# Mutating a helical minibinder against a DUF4325 protein

The starting design is a 76-residue minibinder that rests its second and third helices against the target, a DUF4325 domain-containing protein from Chloroflexota.

Target sequence: MLIDLNNPLPLEDVYAEGVEMLVPETPDISRPAASTAQTAEIREVALSQYGNMLLTRELGVDIRADVATALARGARVKVVLEDIEDITPSVADECFGKLAEALGKEAFEKRVILAGGSRLIQRLIQFVIDNRLSRNE

Starting binder sequence: QENDKFTIAAEILKEKLKSFKKSKDKKEYERLRKILLKIFKSFLELDDDKGKNKGDIKIFQDLFIEIEDLIRKLKQ

Co-folded model of the target and the binder:
């Protein structure tokens, strides 16, 4: 169970008020759904639902869609990597690289949490994200 | 020492990729993809991620993506 002791709500209200320039795309994925204060602070997306071996770029597209949907419904998304045995750089880029590029570095780092999994899996994903973001400075 | 291993591995893989583009053997592409992935992960584990080898490691990421694109073009 995760308890958000550092952020009792005001930060998400600020983002919900729209200063972030969240997503130029109109589908409100960057603001909480019209739900009330009961909106979950962190929504979970377990990557193991796609398998333990994330080896094809098409999986990255599917995962990105699920994470984006979860972001549209809530403030933050916890991506659970616990049962993932392998992921390719192309899957990581298709999903997380493109998400980070679309949200921007600051919003991605505040709203997307990569949790669990091996150190190698986390480093691979972060390396791919950093490469995508450094192209824009 | 680390840079020497990067350079040797990159040269070998680039030559293999050039040769493979002529043969267009799907099994060879899949074998190279697996090797590239293993090398990429090995260097990620060895690098302390201070940015010292980031550019060299990115070369393997770019090669991996290139070979996946080539595999997709070999629809059979």
């Amino acid at each position: 169970m995760l308890i958000d002791l550092n952020n009792p709500l005001p930060l998400e209200d600020v983002y919900a008020e729209g200063v972030e320039m969240l997503v130029p795309e109109t589908p409100d994925i960057s603001r909480p759904a019209a739900s009330t204060a009961q909106t979950a602070e962190i929504r979970e997306v377990a990557l193991s639902q796609y398998g333990n071996m994330l080896l094809t770029r098409e999986l990255g597209v599917d995962i990105r869609a699920d994470v984006a949907t979860a972001l549209a419904r809530g403030a933050r998304v916890k991506v659970v990597l616990e049962d993932i045995e392998d992921i390719t750089p192309s899957v990581a880029d298709e999903c997380f690289g493109k998400l980070a590029e679309a949200l921007g570095k600051e919003a991605f780092e505040k709203r997307v949490i990569l949790a669990g999994g091996s150190r190698l899996i986390q480093r691979l994903i972060q390396f791919v994200i950093d490469n995508r973001l450094s192209r824009n400075e | 020492q680390e840079n020497d291993k990067f350079t040797i591995a990159a040269e070998i893989l680039k030559e293999k990729l050039k040769s493979f583009k002529k043969s267009k053997d799907k099994k060879e592409y899949e074998r190279l993809r697996k090797i590239l992935l293993k090398i990429f992960k090995s260097f990620l584990e060895l690098d302390d991620d201070k940015g010292k080898n980031k550019g060299d490691i990115k070369i393997f990421q770019d090669l991996f993506i290139e070979i996946e694109d080539l595999i997709r073009k070999l629809k059979q």

The binder's Leu37, Phe40 and Phe64 gather around target Pro89, while its Phe40, Leu44 and Ile57 cover a hydrophobic patch formed by target Leu124 and Phe127. Polar contacts accompany this packing: binder Lys41 pairs with target Asp86, and binder Gln61 and Glu68 hydrogen-bond to target Asn131 and Ser90, respectively.

All structures and binding outcomes here are computed predictions, with no affinity measurements behind them. Each mutant alters the working design, meaning the best binder so far, and is compared with it.

## 1. What happens on changing arginine 33 to tryptophan and phenylalanine 40 to methionine?

The pair is predicted to weaken binding greatly. In helix 2, Arg33 only grazes target Leu55, but Phe40 sits against target Pro89, Leu124 and Phe127. The mutant cannot be placed reliably on the target. Flexible methionine may fill that site less well than a ring, though the tryptophan could also be responsible.

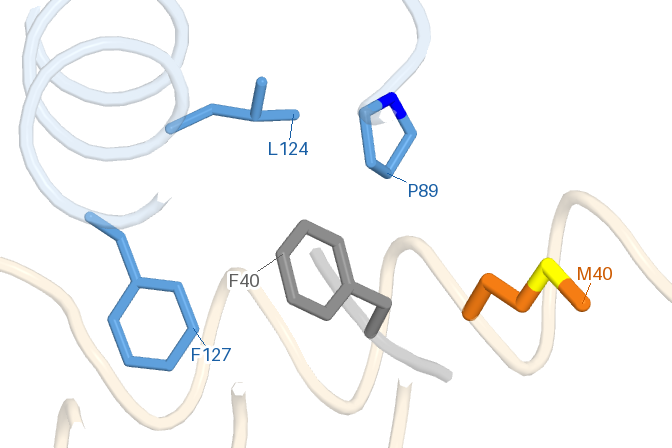
Phenylalanine 40 to methionine, overlaid on the earlier pose, with the old side chain gray, the new orange, and target Pro89, Leu124 and Phe127 blue. Throughout, dashed lines are the polar contacts of just the one model drawn; the discussion ignores those that don't recur across predictions.

## 2. What follows from lysine 41 to isoleucine, leucine 44 to tryptophan and aspartate 47 to glutamate?

Binding is predicted to be severely impaired. Lys41 forms a salt bridge with target Asp86, Leu44 lies against target Leu124 and Phe127, and the backbones of Leu44 and loop residue Asp47 hydrogen-bond to target Arg123. No dependable arrangement emerges for the mutant. Lost charge pairing and crowding by tryptophan are both plausible causes.

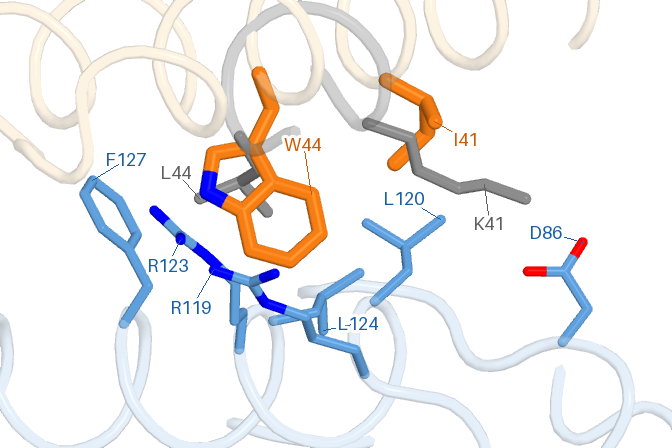
Leucine 44 to tryptophan and lysine 41 to isoleucine, overlaid on the earlier pose near target Asp86, Leu120 and Phe127.

## 3. How do leucine 44 to glutamate and aspartate 48 to glutamine fare?

Together they are predicted to be highly deleterious. Asp48, in the binder's loop, only brushes target Arg123, whereas Leu44 covers the hydrophobic patch. Burying a carboxylate there would probably be costly, but the mutant's placement is uncertain and neither mutation is isolated.

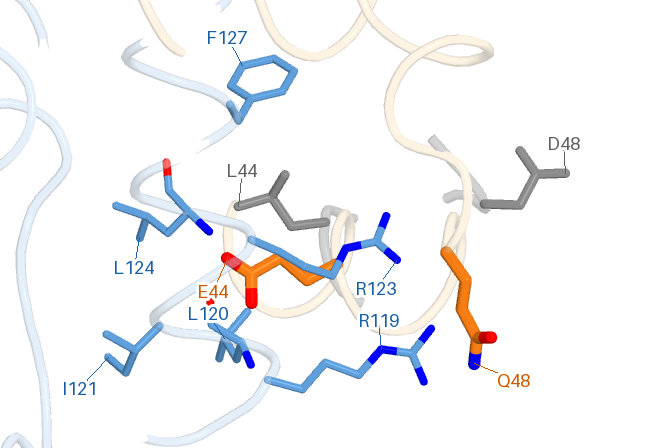
Leucine 44 to glutamate and aspartate 48 to glutamine, overlaid on the earlier pose near target Arg123, Leu124 and Phe127.

## 4. What about lysine 41 to tyrosine with aspartate 48 to tyrosine?

This combination is predicted to be very damaging, and no trustworthy complex results. Tyrosine might preserve Lys41's contact with target Leu120, but it has no positive charge to offer target Asp86. This mutant alone cannot show what the ring at loop position 48 contributes.

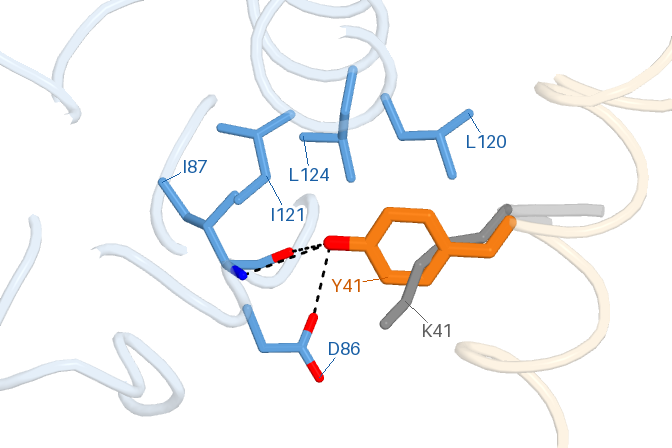
Lysine 41 to tyrosine, with target Asp86, Ile87 and Leu120.

## 5. What does leucine 44 to phenylalanine do alone?

It is predicted to impair binding sharply. Leucine fits against target Leu124 and Phe127, while the mutant has no well-defined position. Both side chains are hydrophobic, so the result suggests that size and shape matter here, perhaps because the backbone must also stay within reach of target Arg123.

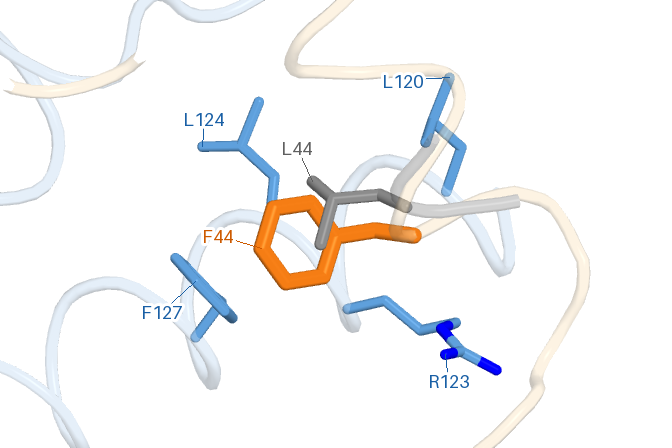
Leucine 44 to phenylalanine, overlaid on the earlier pose among target Leu120, Arg123, Leu124 and Phe127.

## 6. How does leucine 44 to glutamine compare?

Glutamine is predicted to weaken binding greatly, leaving the new contacts unresolved. It is closer to leucine in size, but its amide would find few hydrogen-bond partners on the side chains of target Leu124 and Phe127. The site appears to need nonpolar character as well as fit.

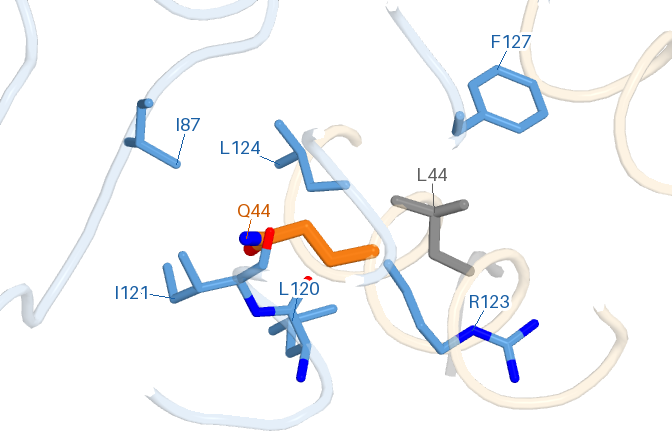
Leucine 44 to glutamine, overlaid on the earlier pose near target Leu120, Leu124 and Phe127.

## 7. What comes of lysine 41 to isoleucine, leucine 44 to isoleucine and isoleucine 57 to tryptophan?

The three are predicted to be strongly deleterious, with no reliable docking. Ile57, in helix 3, shares target Phe127 with Leu44. Enlarging one and moving the other's branch point may disturb that packing, while Ile41 cannot form the salt bridge to target Asp86. The individual effects cannot be separated.

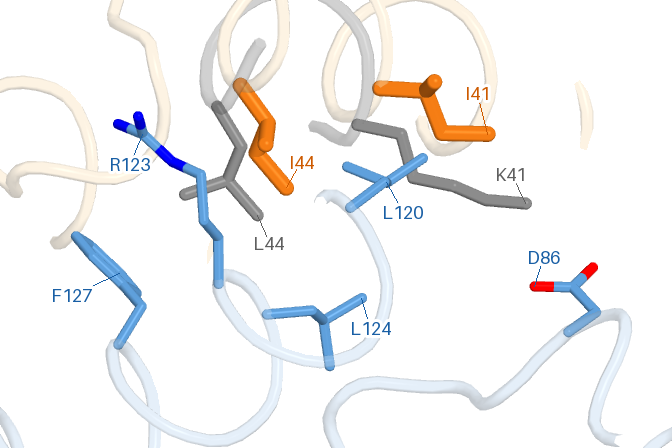
Leucine 44 to isoleucine and lysine 41 to isoleucine, overlaid on the earlier pose near target Asp86, Leu124 and Phe127.

## 8. What is the effect of lysine 58 to tyrosine and glutamate 68 to serine?

These helix 3 mutations are predicted to impair binding severely. Lys58 rests against target Asn131, and Glu68 hydrogen-bonds to target Ser90. Serine may be too short to keep that bond, or tyrosine may fit poorly, but the modelled complex is too uncertain to tell.

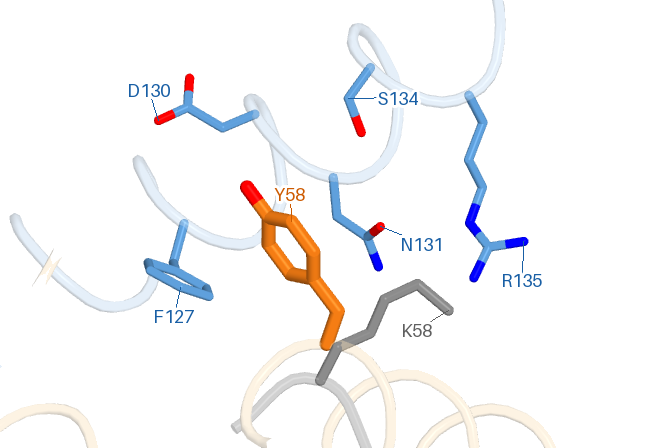
Lysine 58 to tyrosine, with target Phe127, Asn131 and Ser134.

## 9. What does lysine 41 to tyrosine do by itself?

It is predicted to weaken binding. The contacts with target Asp86 and Leu120 give way to an uncertain placement, consistent with a useful salt bridge being lost. The setback is smaller than in mutant 4, suggesting that the tyrosine at binder position 48 adds harm there.

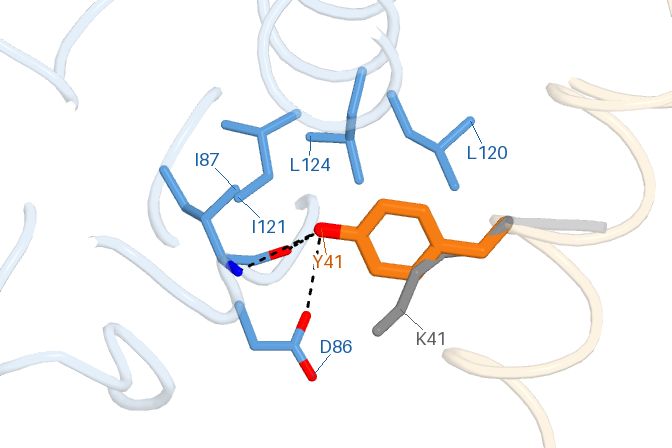
Lysine 41 to tyrosine, beside target Asp86, Leu120 and Leu124.

## 10. How does the design respond to leucine 37 to isoleucine?

The swap is predicted to be highly damaging, and the starting sequence remains the working design. Leu37, in helix 2, nestles against target Thr88 and Pro89; the mutant finds no convincing position. Isoleucine has the same volume but branches nearer the backbone, so shape is a likely explanation.

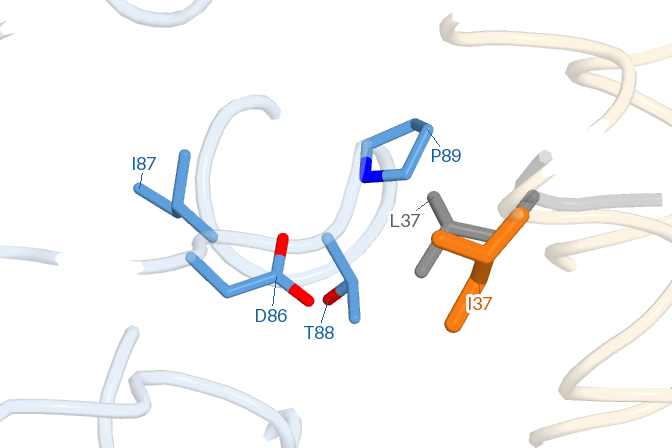
Leucine 37 to isoleucine, with target Asp86, Ile87, Thr88 and Pro89.

## 11. What results from lysine 26 to leucine and lysine 54 to arginine?

The pair is predicted to improve binding, and both mutations enter the working design. In helix 3, Arg54 keeps lysine's contact with target Phe127 and adds hydrogen bonds to target Asn131 and Ser134. Binder Ile65 also gains contact with target Ser90.

Arginine's broad guanidinium group suits such neighbouring polar partners. Position 26 makes no lasting target contact before or after, so Arg54 is the likelier contributor, although it is not tested alone.

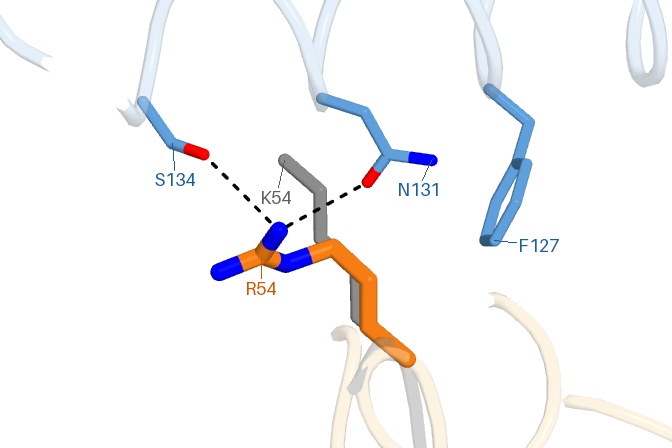
Lysine 54 to arginine, with the old binder overlaid on the new pose beside target Phe127, Asn131 and Ser134.

## 12. What happens with lysine 16 to methionine, lysine 58 to arginine and glutamine 61 to aspartate?

Binding is predicted to weaken greatly, and the mutant's contacts cannot be assigned. Lys16, in helix 1, has no regular target partner. Lys58 touches target Phe127 and Asn131, and Gln61 hydrogen-bonds to that asparagine. Aspartate could fall short of the bond and bring charge near the hydrophobic patch, though the other mutations may contribute.

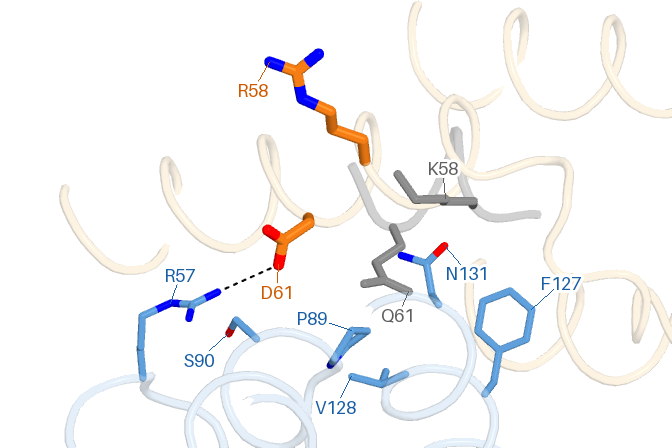
Glutamine 61 to aspartate and lysine 58 to arginine, with target Phe127, Val128 and Asn131.

## 13. How do phenylalanine 40 to valine and phenylalanine 64 to isoleucine affect the design?

They are predicted to be severely deleterious. The two rings approach target Pro89 from different helices, with Phe40 also reaching target Leu124 and Phe127, and Phe64 target Thr88. The mutant has no credible bound arrangement. Smaller, branched side chains probably leave gaps at one or both sites.

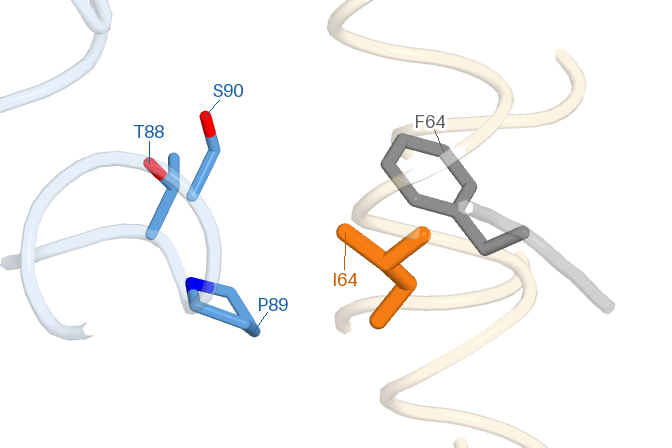
Phenylalanine 64 to isoleucine, with target Thr88, Pro89 and Ser90.

## 14. What does glutamate 68 to aspartate change?

This mutation is predicted to strengthen binding and is carried forward. Asp68 keeps the hydrogen bond to target Ser90 with a side chain one methylene shorter. The binder shifts, and its Ile65 now meets target Pro89 instead of Ser90. The shorter, less flexible link may let helix 3 settle more favorably.

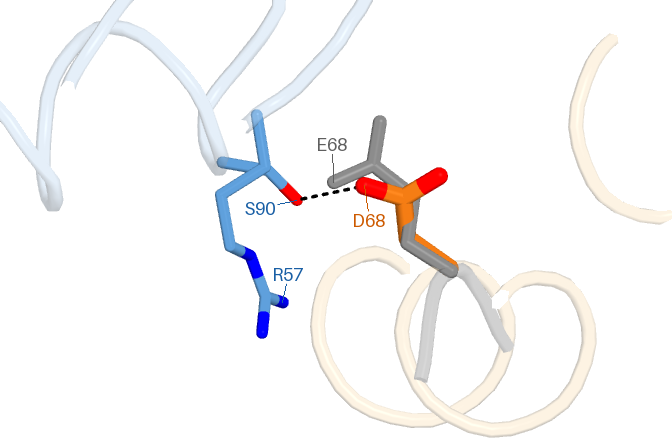
Glutamate 68 to aspartate, with the old binder overlaid on the new pose near target Arg57 and Ser90.

## 15. What follows from arginine 33 to alanine, glutamine 61 to valine and isoleucine 65 to tryptophan?

The set is predicted to impair binding and is not kept. In the working design, Arg33 hydrogen-bonds to the backbone of target Leu55; alanine merely skims target Thr88. Val61 still touches target Phe127 but loses glutamine's contact with target Val128 and its bond to Asn131. Trp65 spreads from target Pro89 onto Ser90 and Asp93.

Elsewhere, binder Lys34 reaches target Met53, and binder Leu37 trades target Pro89 for Asp86 and Ile87. Binder Glu45 leaves target Leu120, and binder Arg54 loses its bond to target Asn131. The new packing apparently fails to repay the lost hydrogen bonds.

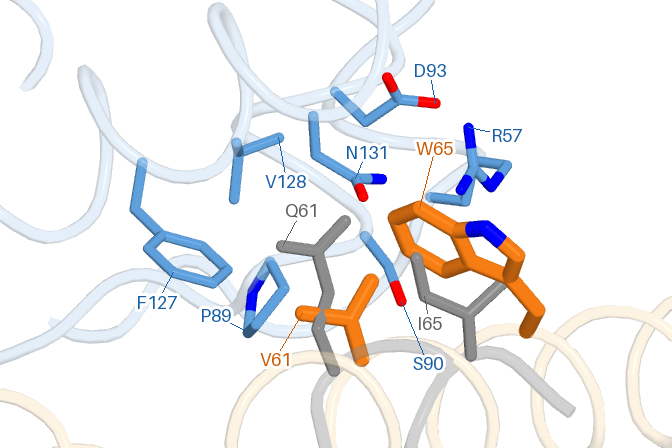
Isoleucine 65 to tryptophan and glutamine 61 to valine, with target Pro89, Asp93, Phe127 and Asn131.

## 16. How do aspartate 49 to tyrosine, phenylalanine 64 to tyrosine and glutamate 66 to glutamine fare?

Together they are predicted to be beneficial, and all three join the working design. Loop residue Asp49 has no persistent target contact, whereas Tyr49 lies against target Arg123 and Phe127, both suitable partners for a ring. Tyr64 retains the contacts with target Thr88 and Pro89, and position 66 still has no steady partner.

The backbone bond to target Arg123 passes from binder Asp47 to Leu46, and binder Lys50 gains a salt bridge with target Asp130. Binder Arg33 loses its bond to target Leu55, and binder Leu37 its contact with target Thr88. A more engaged loop could explain the gain, but no mutation is isolated.

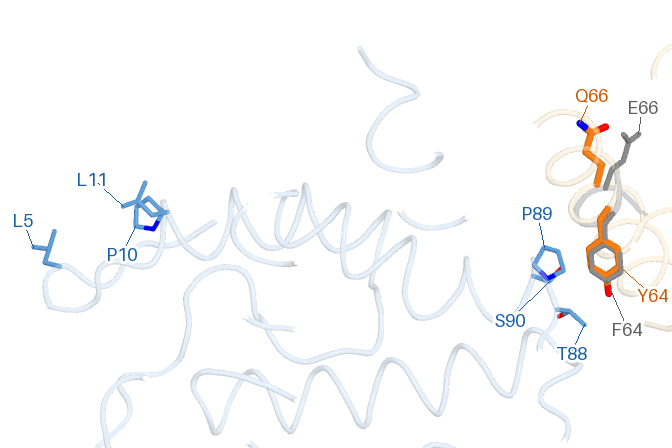
Phenylalanine 64 to tyrosine and glutamate 66 to glutamine, with target residues including Thr88, Pro89 and Ser90.

## The resulting design

Mutant 16 is the best overall and is predicted to bind far better than the starting design. It carries Leu26, Tyr49, Arg54, Tyr64, Gln66 and Asp68.

Final binder sequence: QENDKFTIAAEILKEKLKSFKKSKDLKEYERLRKILLKIFKSFLELDDYKGKNRGDIKIFQDLYIQIDDLIRKLKQ

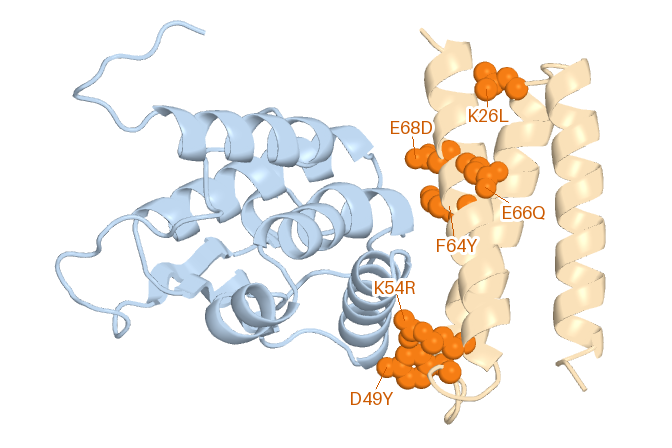
The whole final complex, with the target pale blue, the binder pale orange and side chains that differ from the start as orange spheres.

## What this target wants from a binder

The predictions favor a closely fitted hydrophobic center over target Pro89, Leu124 and Phe127: leucines at binder positions 37 and 44, aromatic rings at 40 and 64, and isoleucine at 57. Single mutations support the two leucines, while the evidence for the others comes from combinations.

Around that center, they favor a positive residue at binder position 41 for target Asp86 and a short acid at 68 for target Ser90. The better designs also pair binder Arg54 and Gln61 with target Asn131, and the best adds a loop tyrosine at 49 against target Arg123 and Phe127.

The predictions argue against bulkier or polar replacements for binder Leu44, altered branching at 37, losing the charge at 41, shrinking both central rings, and giving up hydrogen bonds to target Asn131 in exchange for more packing.